# Side-chain replacements in an antibody Fv directed at an ArnR1-like winged helix protein

A glutamate on one of the target's helices lay between the two antibody chains, meeting the heavy chain with its backbone and the light chain with its carboxylate. The target was an ArnR1-like winged helix-turn-helix domain-containing protein from Nitrososphaerota. All structures and effects described here came from computation, and none was measured in an experiment.

Target sequence: MKYRSRSEIVRSILEAANAGQGASRTRLMYKSYLAYNQLKEYLGTLQENGLIDYEVGMRCYRITEKGIRLLELQNKMEEIAPINYVNKNS

Starting Fv: VH: QVQLVQSGAEVKKPGASVKVSCKASGYTFSSRNINWMRQAPGQGLEWMGWIGPEGGMETYADKFQGRVTFTLDTSISTAYMELSRLRSDDTAVYYCARAIRFEPNDEEYWGQGTLVTVSS VL: DVVMTQSPLSLPVTLGQPASISCRSSQSLVNILGLTTLHWYLQKPGQSPQLLIYLVSNRASGVPDRFSGSGSGTDFTLKISRVEAEDVGVYYCMQTVSSPRTFGQGTKLEIK

Folding the sequences together gives this model.
């Protein structure tokens, strides 16, 4: 049974938004494996915390400086403690 | 410097629709979500939903699903809330607010409110 | 829906004395980032609501330090160390952990 933590989902969204010119809504759905309504909640939270922005002219989501710092912290945590137990209580 | 200015008070009959505008200034309009709330006379606050910068991504509280529509016109930095099939219990002050980012020195800005009165 | 329950609903306070408002949530307010998304608002008479405290304990810009927030789990408290005349109004707690975002019923603070 495949289970992803919320932090893994957040990472997938931010990584997609960090690539190239950013990521469209459709690309974020593919990269995160979220349905539209699920993605809306994640994006709402990420935007409120200043981790991701929407660029109207490009019609895409781009990671912010704060979002890049979060990704870097998550990557460092993974290098130090690569083994996790269940994330359901996160 | 940041300012949200809403359209004026409206009086409507049951069954009609109302469209409240919220004109933003003092920041990059497309960078923040807009939340909509309402407050019936003498009552508490109620969240109606939010609309994101791309104009098509929005969330409505279940209570309003099917009756409320949020839109944006980025060319004039204006958000709109349209509520249809009005009932007398839709009488309230309607507010727009710019979504906060939870950071030092960030602020949440509210419009001044728009009274919508629904009466026969 | 997450139910937010405030007490008291009416709070008469003598000028210069402390005040305390309780807010209880029907479930955890910890979001996907591990933050507890409980906020406090003040609506002064005739005005739009204004944010006082965000994420349990952080004062919004311009909020005097006599306001403090605390709490954990599902129980939260707003404290005013010394009530001033300008503190009169209705206080709301609000959660942003899930949709719909919900407010408490409000606590009307009055000078007695």
């Amino acid at each position: 049974m495949k289970y992803r933590s919320r932090s893994e989902i957040v990472r997938s969204i931010l990584e997609a938004a960090n690539a190239g010119q950013g990521a469209s809504r459709t690309r974020l759905m593919y990269k995160s494996y979220l349905a539209y309504n699920q993605l809306k909640e994640y994006l709402g939270t990420l935007q409120e915390n200043g981790l991701i922005d929407y660029e109207v002219g490009m019609r895409c989501y781009r990671i912010t400086e704060k979002g890049i710092r979060l990704l870097e912290l998550q990557n460092k945590m993974e290098e130090i403690a690569p083994i996790n137990y269940v994330n359901k209580n996160s | 410097q940041v300012q949200l200015v809403q359209s004026g008070a409206e009086v409507k009959k049951p069954g009609a629709s109302v469209k409240v505008s919220c004109k933003a200034s003092g920041y990059t309009f497309s960078s923040r979500n807009i939340n909509w709330m309402r407050q019936a006379p003498g009552q508490g606050l109620e969240w109606m939903g939010w609309i994101g910068p791309e104009g098509g991504m929005e969330t409505y509280a279940d209570k309003f699903q099917g009756r409320v529509t949020f839109t944006l016109d980025t060319s004039i930095s204006t958000a709109y809330m349209e509520l249809s099939r009005l009932r007398s219990d839709d009488t309230a002050v309607y507010y727009c607010a710019r979504a906060i980012r939870f950071e030092p020195n960030d602020e949440e800005y509210w419009g001044q409110g728009t009274l919508v009165t629904v009466s026969s | 829906d997450v139910v937010m329950t405030q007490s008291p609903l009416s709070l008469p306070v003598t000028l210069g004395q402390p005040a305390s408002i309780s807010c209880r949530s029907s479930q955890s307010l910890v979001n996907i980032l591990g933050l507890t998304t409980l906020h406090w608002y003040l609506q002064k008479p005739g005005q739009s609501p204004q944010l006082l405290i965000y994420l349990v304990s952080n004062r919004a810009s311009g909020v005097p330090d006599r306001f403090s927030g605390s709490g954990s789990g599902t129980d939260f408290t707003l404290k005013i160390s010394r009530v001033e005349a300008e503190d009169v109004g209705v206080y709301y707690c609000m959660q942003t952990v899930s949709s719909p975002r919900t407010f408490g019923q409000g606590t009307k603070l009055e000078i007695k």

Heavy- and light-chain residues carry the prefixes H: and L:, and target residues have none. Numbering is sequential along each chain.

In the starting model, that glutamate, Glu48, paired with H:Phe102 and L:Arg101. CDR-H3 also formed salt bridges with Asp53 and Lys66, CDR-H2 lay against Arg25, Tyr36, Lys40 and Tyr54, and CDR-L1 covered a patch around Val10 and Thr45. Each mutant was made from, and compared with, the best design up to that point, called the baseline.

## H:I100G

H:I100G was predicted to be harmless, and the baseline stayed as it was. H:Ile100 in CDR-H3 only grazed Glu48, as did the glycine, while H:Glu54 gained a backbone hydrogen bond with Tyr54. The branched side chain apparently contributed little to the interface.

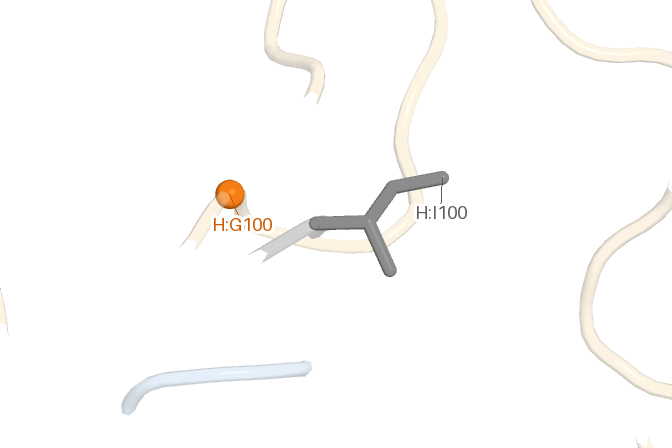
H:I100G, with the old side chain in gray and the new residue in orange; target residues, blue in the close-ups, were too distant to be drawn here. Here and below, any dashes link polar atoms that lie close in one sampled model; the discussion ignores those that don't recur across predictions.

## H:N33S

The H:N33S mutant came out behind in the prediction and was set aside. H:Asn33 in CDR-H1 made marginal contact with Gln47, whereas the serine could not be placed reliably. A shorter polar side chain may fail to reach the glutamine, but the uncertain structure left this explanation tentative.

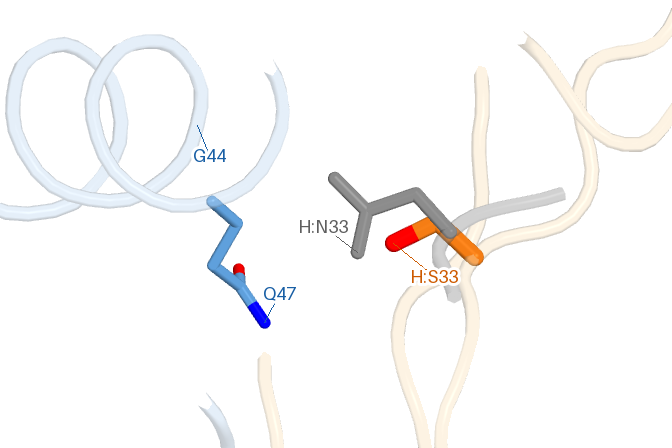
H:N33S with target residues Gly44 and Gln47.

## H:S31D

Predicted affinity was essentially unchanged by H:S31D, which was not kept. H:Ser31 in CDR-H1 brushed Asp53, and the aspartate made no lasting contact with the target. Staying clear of Asp53 may have spared it the repulsion expected between carboxylates.

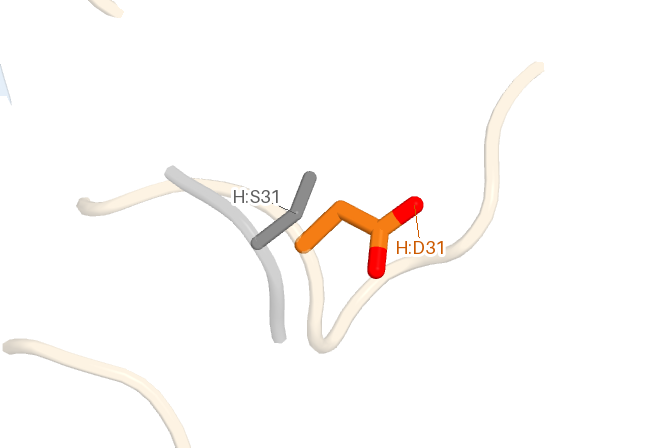
H:S31D, with no target residue near enough to be shown.

## H:R101N

H:R101N was predicted to destabilize the complex, so the arginine stayed. From CDR-H3, H:Arg101 rested against Gly50 and formed a salt bridge with Asp53. Asparagine kept the Gly50 contact but, being short and neutral, could not replace the ion pair. That loss probably outweighed the packing gained between H:Glu54 and Arg25 and between H:Phe102 and Asn49.

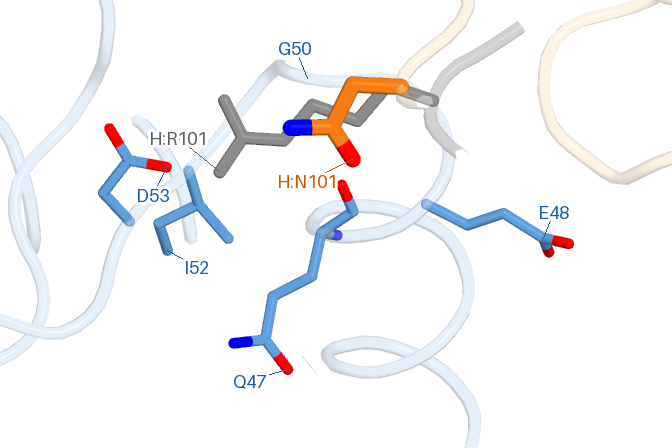
H:R101N with target residues Gln47, Glu48, Gly50, Ile52 and Asp53.

## H:G56N

The H:G56N mutant came out level in the prediction and was not carried forward. Asparagine preserved the backbone hydrogen bond between this CDR-H2 position and Tyr36 and added a hydrogen bond to Arg25. Its neighbor H:Met57 lost its packing against that arginine, so the gain and the loss may have cancelled.

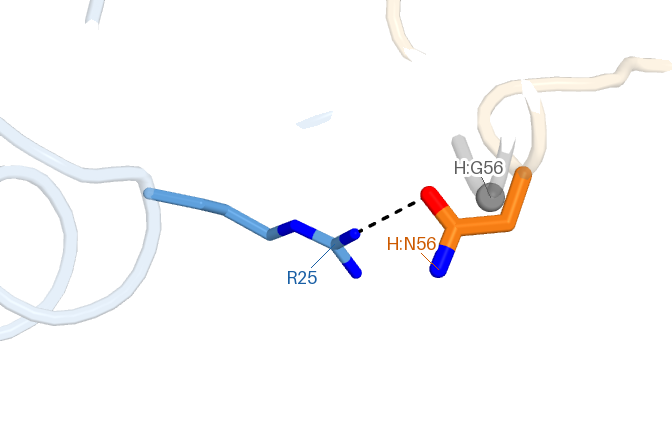
H:G56N beside target residue Arg25.

## L:R101Y

L:R101Y was predicted to be neutral and left the baseline in place. L:Arg101 in CDR-L3 formed a salt bridge with Glu48, which tyrosine only skimmed. This ion pair therefore seemed more dispensable than the one with Asp53. A salt bridge can yield little when its attraction merely repays the cost of stripping water from the charges.

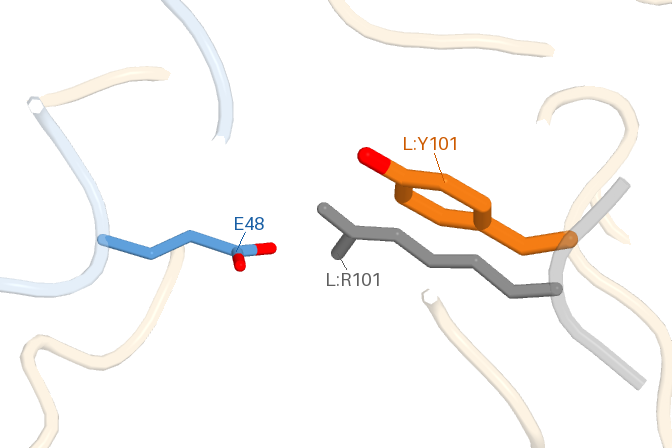
L:R101Y beside target residue Glu48.

## L:V30I

The L:V30I replacement made no clear difference to predicted affinity and was dropped. L:Val30 in CDR-L1 lay just within reach of Arg6, and isoleucine found no consistent partner. At this peripheral position, the extra carbon appeared to have nothing to bury itself against.

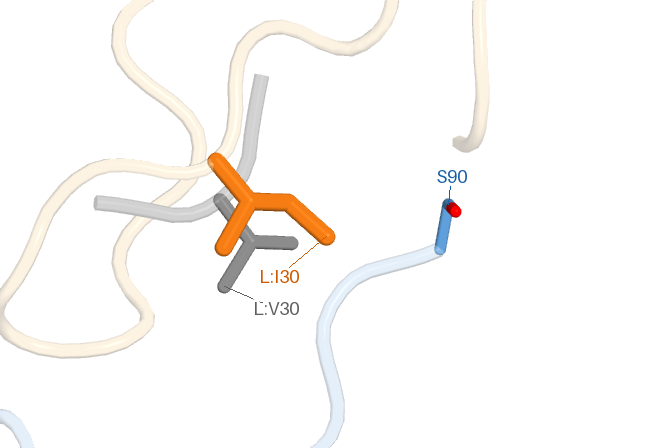
L:V30I with target residue Ser90.

## H:S30R

With H:S30R, the complex was predicted to be about as stable as before, and serine was retained. Both residues leaned against Val56 from CDR-H1. The arginine found no salt bridge, suggesting that the position had room for a long, charged side chain but no particular use for it.

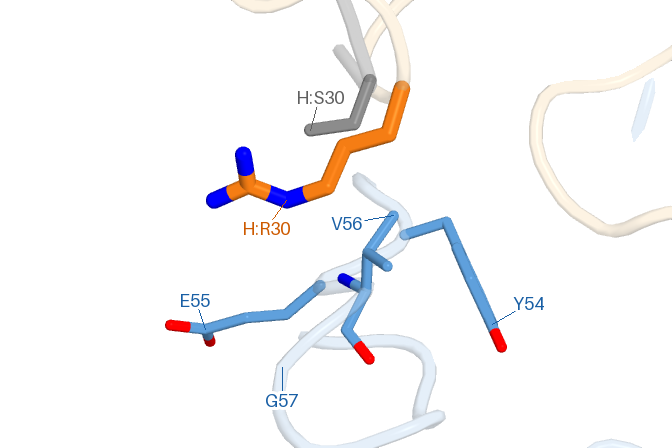
H:S30R with target residues Tyr54, Glu55, Val56 and Gly57.

## H:E54D

Predicted affinity increased with H:E54D, and this mutant became the baseline. H:Glu54 in CDR-H2 had formed a salt bridge with Arg25 while lying against Tyr54, on a target strand. Aspartate gave up the salt bridge, kept the packing and hydrogen-bonded to Tyr54. Because the charge was the same, the benefit probably came from geometry: shorter by a methylene group, aspartate may fit the strand better and lose less freedom on binding.

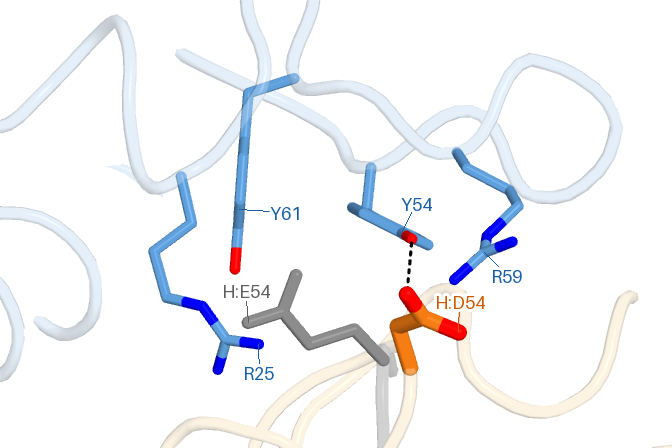
H:E54D with target residues Arg25, Tyr54, Arg59 and Tyr61.

## L:T37A

L:T37A was predicted to be helpful and joined H:E54D in the baseline. Neither threonine nor alanine at this CDR-L1 position touched the target consistently, so direct contacts did not explain the result. Elsewhere, H:Asn33 gained a hydrogen bond to Gln47. The smaller side chain may have let the loops settle differently, although that link was only an inference.

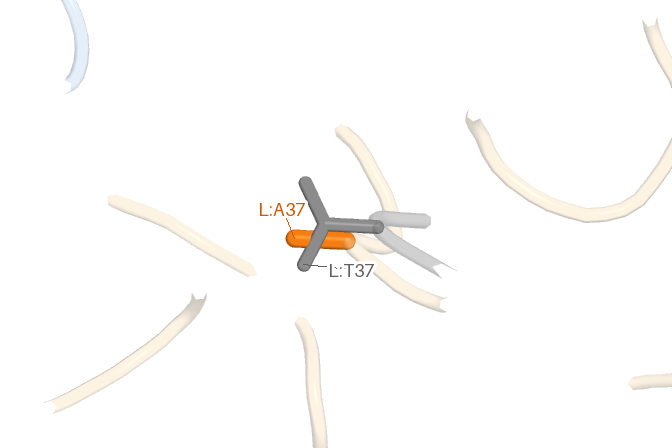
L:T37A, with no target residue within drawing distance.

## L:V97T

The L:V97T mutant was neither ahead nor behind in the prediction, and valine stayed. L:Val97 in CDR-L3 made glancing contact with Glu41. Threonine has a similar shape and offers a hydroxyl group, but it formed no persistent interaction with that glutamate or any other target residue.

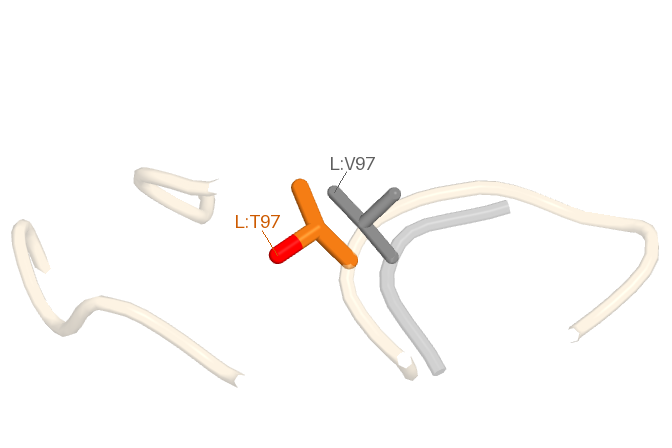
L:V97T, with no target residue close enough to appear.

## L:L33P

Predicted affinity decreased sharply with L:L33P, which was rejected. L:Leu33 in CDR-L1 had nestled among Val10, Thr45, Asn49 and Leu51. Proline lost these contacts and lay against Met77 in an altered pose, in which H:Trp50 also met Gly44. Proline lacks the reach of leucine and restricts the backbone, so it may have both uncovered the largely nonpolar patch and distorted the loop.

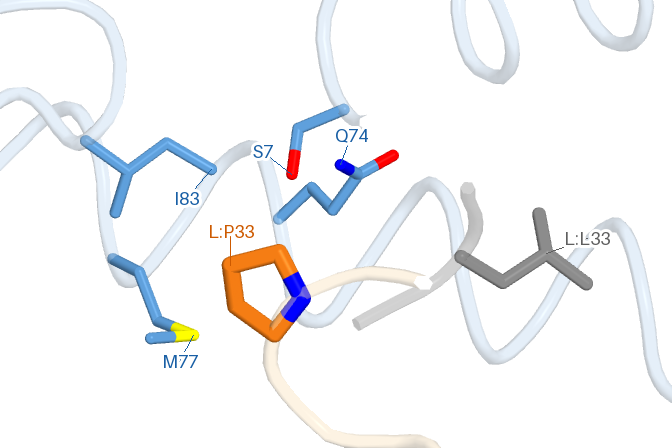
L:L33P, with the previous binder superimposed on the new pose, near target residues Ser7, Gln74, Met77 and Ile83.

## L:I32F

L:I32F was predicted to be harmless but offered no advantage and was not adopted. In the baseline, L:Ile32 of CDR-L1 contacted Arg6, Tyr42 and Thr45. Phenylalanine kept these partners and also reached Val10 and Leu46, while H:Met57 gained a backbone hydrogen bond to Tyr36. However, H:Ser30 lost its packing against Val56, and H:Asn33 lost its hydrogen bond to Gln47. The ring seemed to improve local packing at a cost to CDR-H1.

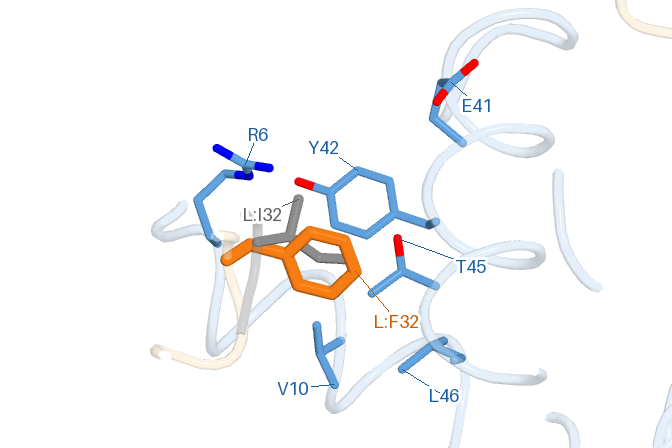
L:I32F with target residues Arg6, Val10, Glu41, Tyr42, Thr45 and Leu46.

## H:S31T

H:S31T left predicted affinity about where it was, and the baseline was unchanged. Serine and threonine both made only faint contact with Asp53 and Tyr54. Together with the earlier aspartate mutant, this suggested a rim position that accepted small polar side chains with little preference.

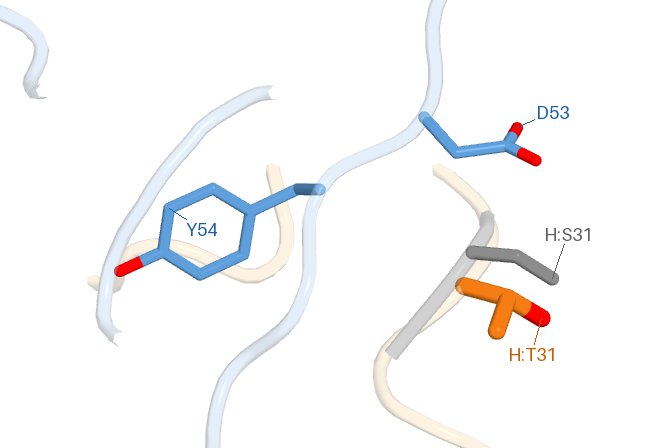
H:S31T with target residues Asp53 and Tyr54.

## L:T96R

The L:T96R mutant roughly tied with the baseline in the prediction and was not retained. L:Thr96 in CDR-L3 scarcely reached Glu48, whereas arginine lay against it and formed a salt bridge. Glu48 already had a partner in L:Arg101, and further positive charge nearby may have cost as much as it returned.

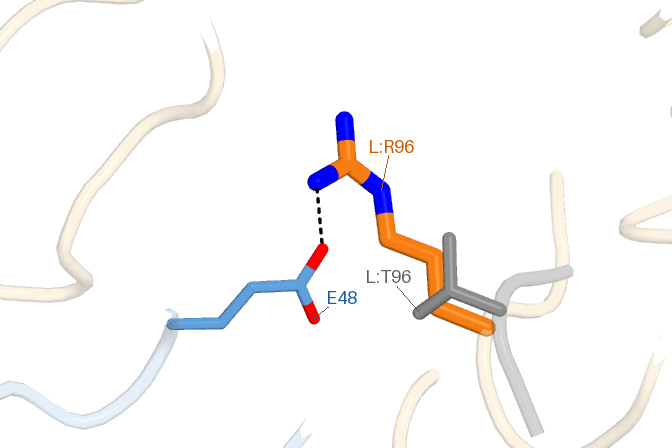
L:T96R beside target residue Glu48.

## H:G55P

H:G55P was predicted to stabilize the complex and entered the baseline. H:Gly55 in CDR-H2 had no regular contact with the target. With proline, the backbone at this position accepted a hydrogen bond from Arg25, and nearby H:Pro53 gained packing against Val56. Exchanging flexible glycine for a rigid ring plausibly held the loop in a shape suited to this surface.

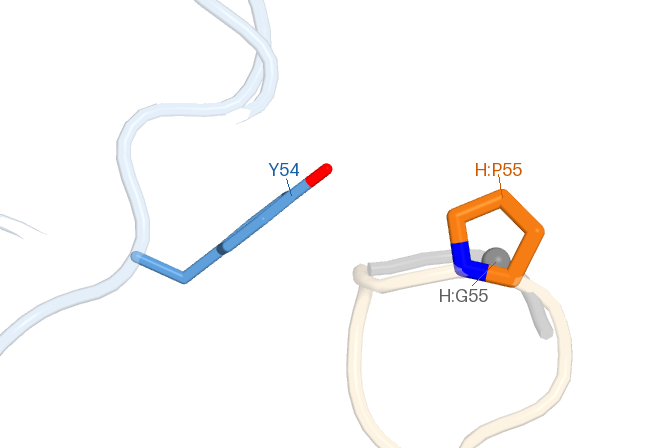
H:G55P with target residue Tyr54.

## The resulting design

The best design overall combined H:E54D + L:T37A + H:G55P. It came out far ahead of the starting Fv in the prediction, and its interface was modelled with moderate confidence.

Final Fv: VH: QVQLVQSGAEVKKPGASVKVSCKASGYTFSSRNINWMRQAPGQGLEWMGWIGPDPGMETYADKFQGRVTFTLDTSISTAYMELSRLRSDDTAVYYCARAIRFEPNDEEYWGQGTLVTVSS VL: DVVMTQSPLSLPVTLGQPASISCRSSQSLVNILGLTALHWYLQKPGQSPQLLIYLVSNRASGVPDRFSGSGSGTDFTLKISRVEAEDVGVYYCMQTVSSPRTFGQGTKLEIK

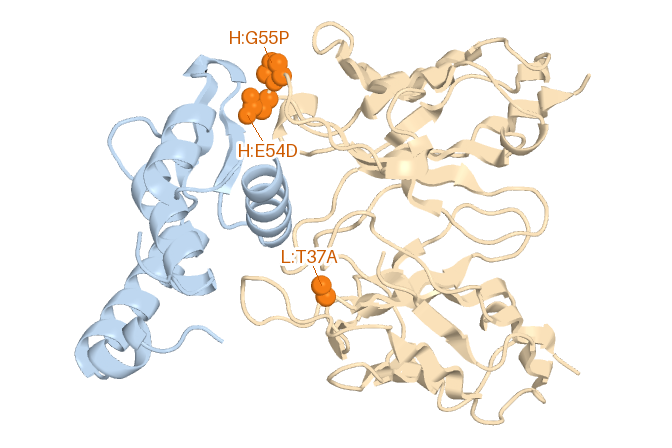
The whole final complex, with the target in pale blue, the binder in pale orange and the side chains that differ from the start as orange spheres.

## What the predictions favored

In CDR-H2, the predictions favored a short acidic side chain followed by proline. In the final model, H:Asp54 lay against Tyr54 and Tyr61, with its hydrogen bond now directed to Tyr61. The backbones of H:Pro55, H:Gly56 and H:Glu58 bonded to Arg25, Tyr36 and Lys40, respectively, while H:Pro53 and H:Met57 supplied nonpolar packing.

Elsewhere, they favored an aliphatic side chain, L:Leu33, on the patch around Val10 and Leu51, next to either isoleucine or phenylalanine at L:32. They also favored a long cation, H:Arg101, opposite Asp53, an amide, H:Asn33, facing Gln47, and the small L:Ala37 away from direct contact.

The replacements to avoid were proline at L:33 above all, followed by asparagine at H:101 and serine at H:33. Changes at the rim, and adding or removing a salt bridge to Glu48, had little predicted effect. This target appeared to reward side chains of suitable length on well-shaped loops more than additional bulk or charge.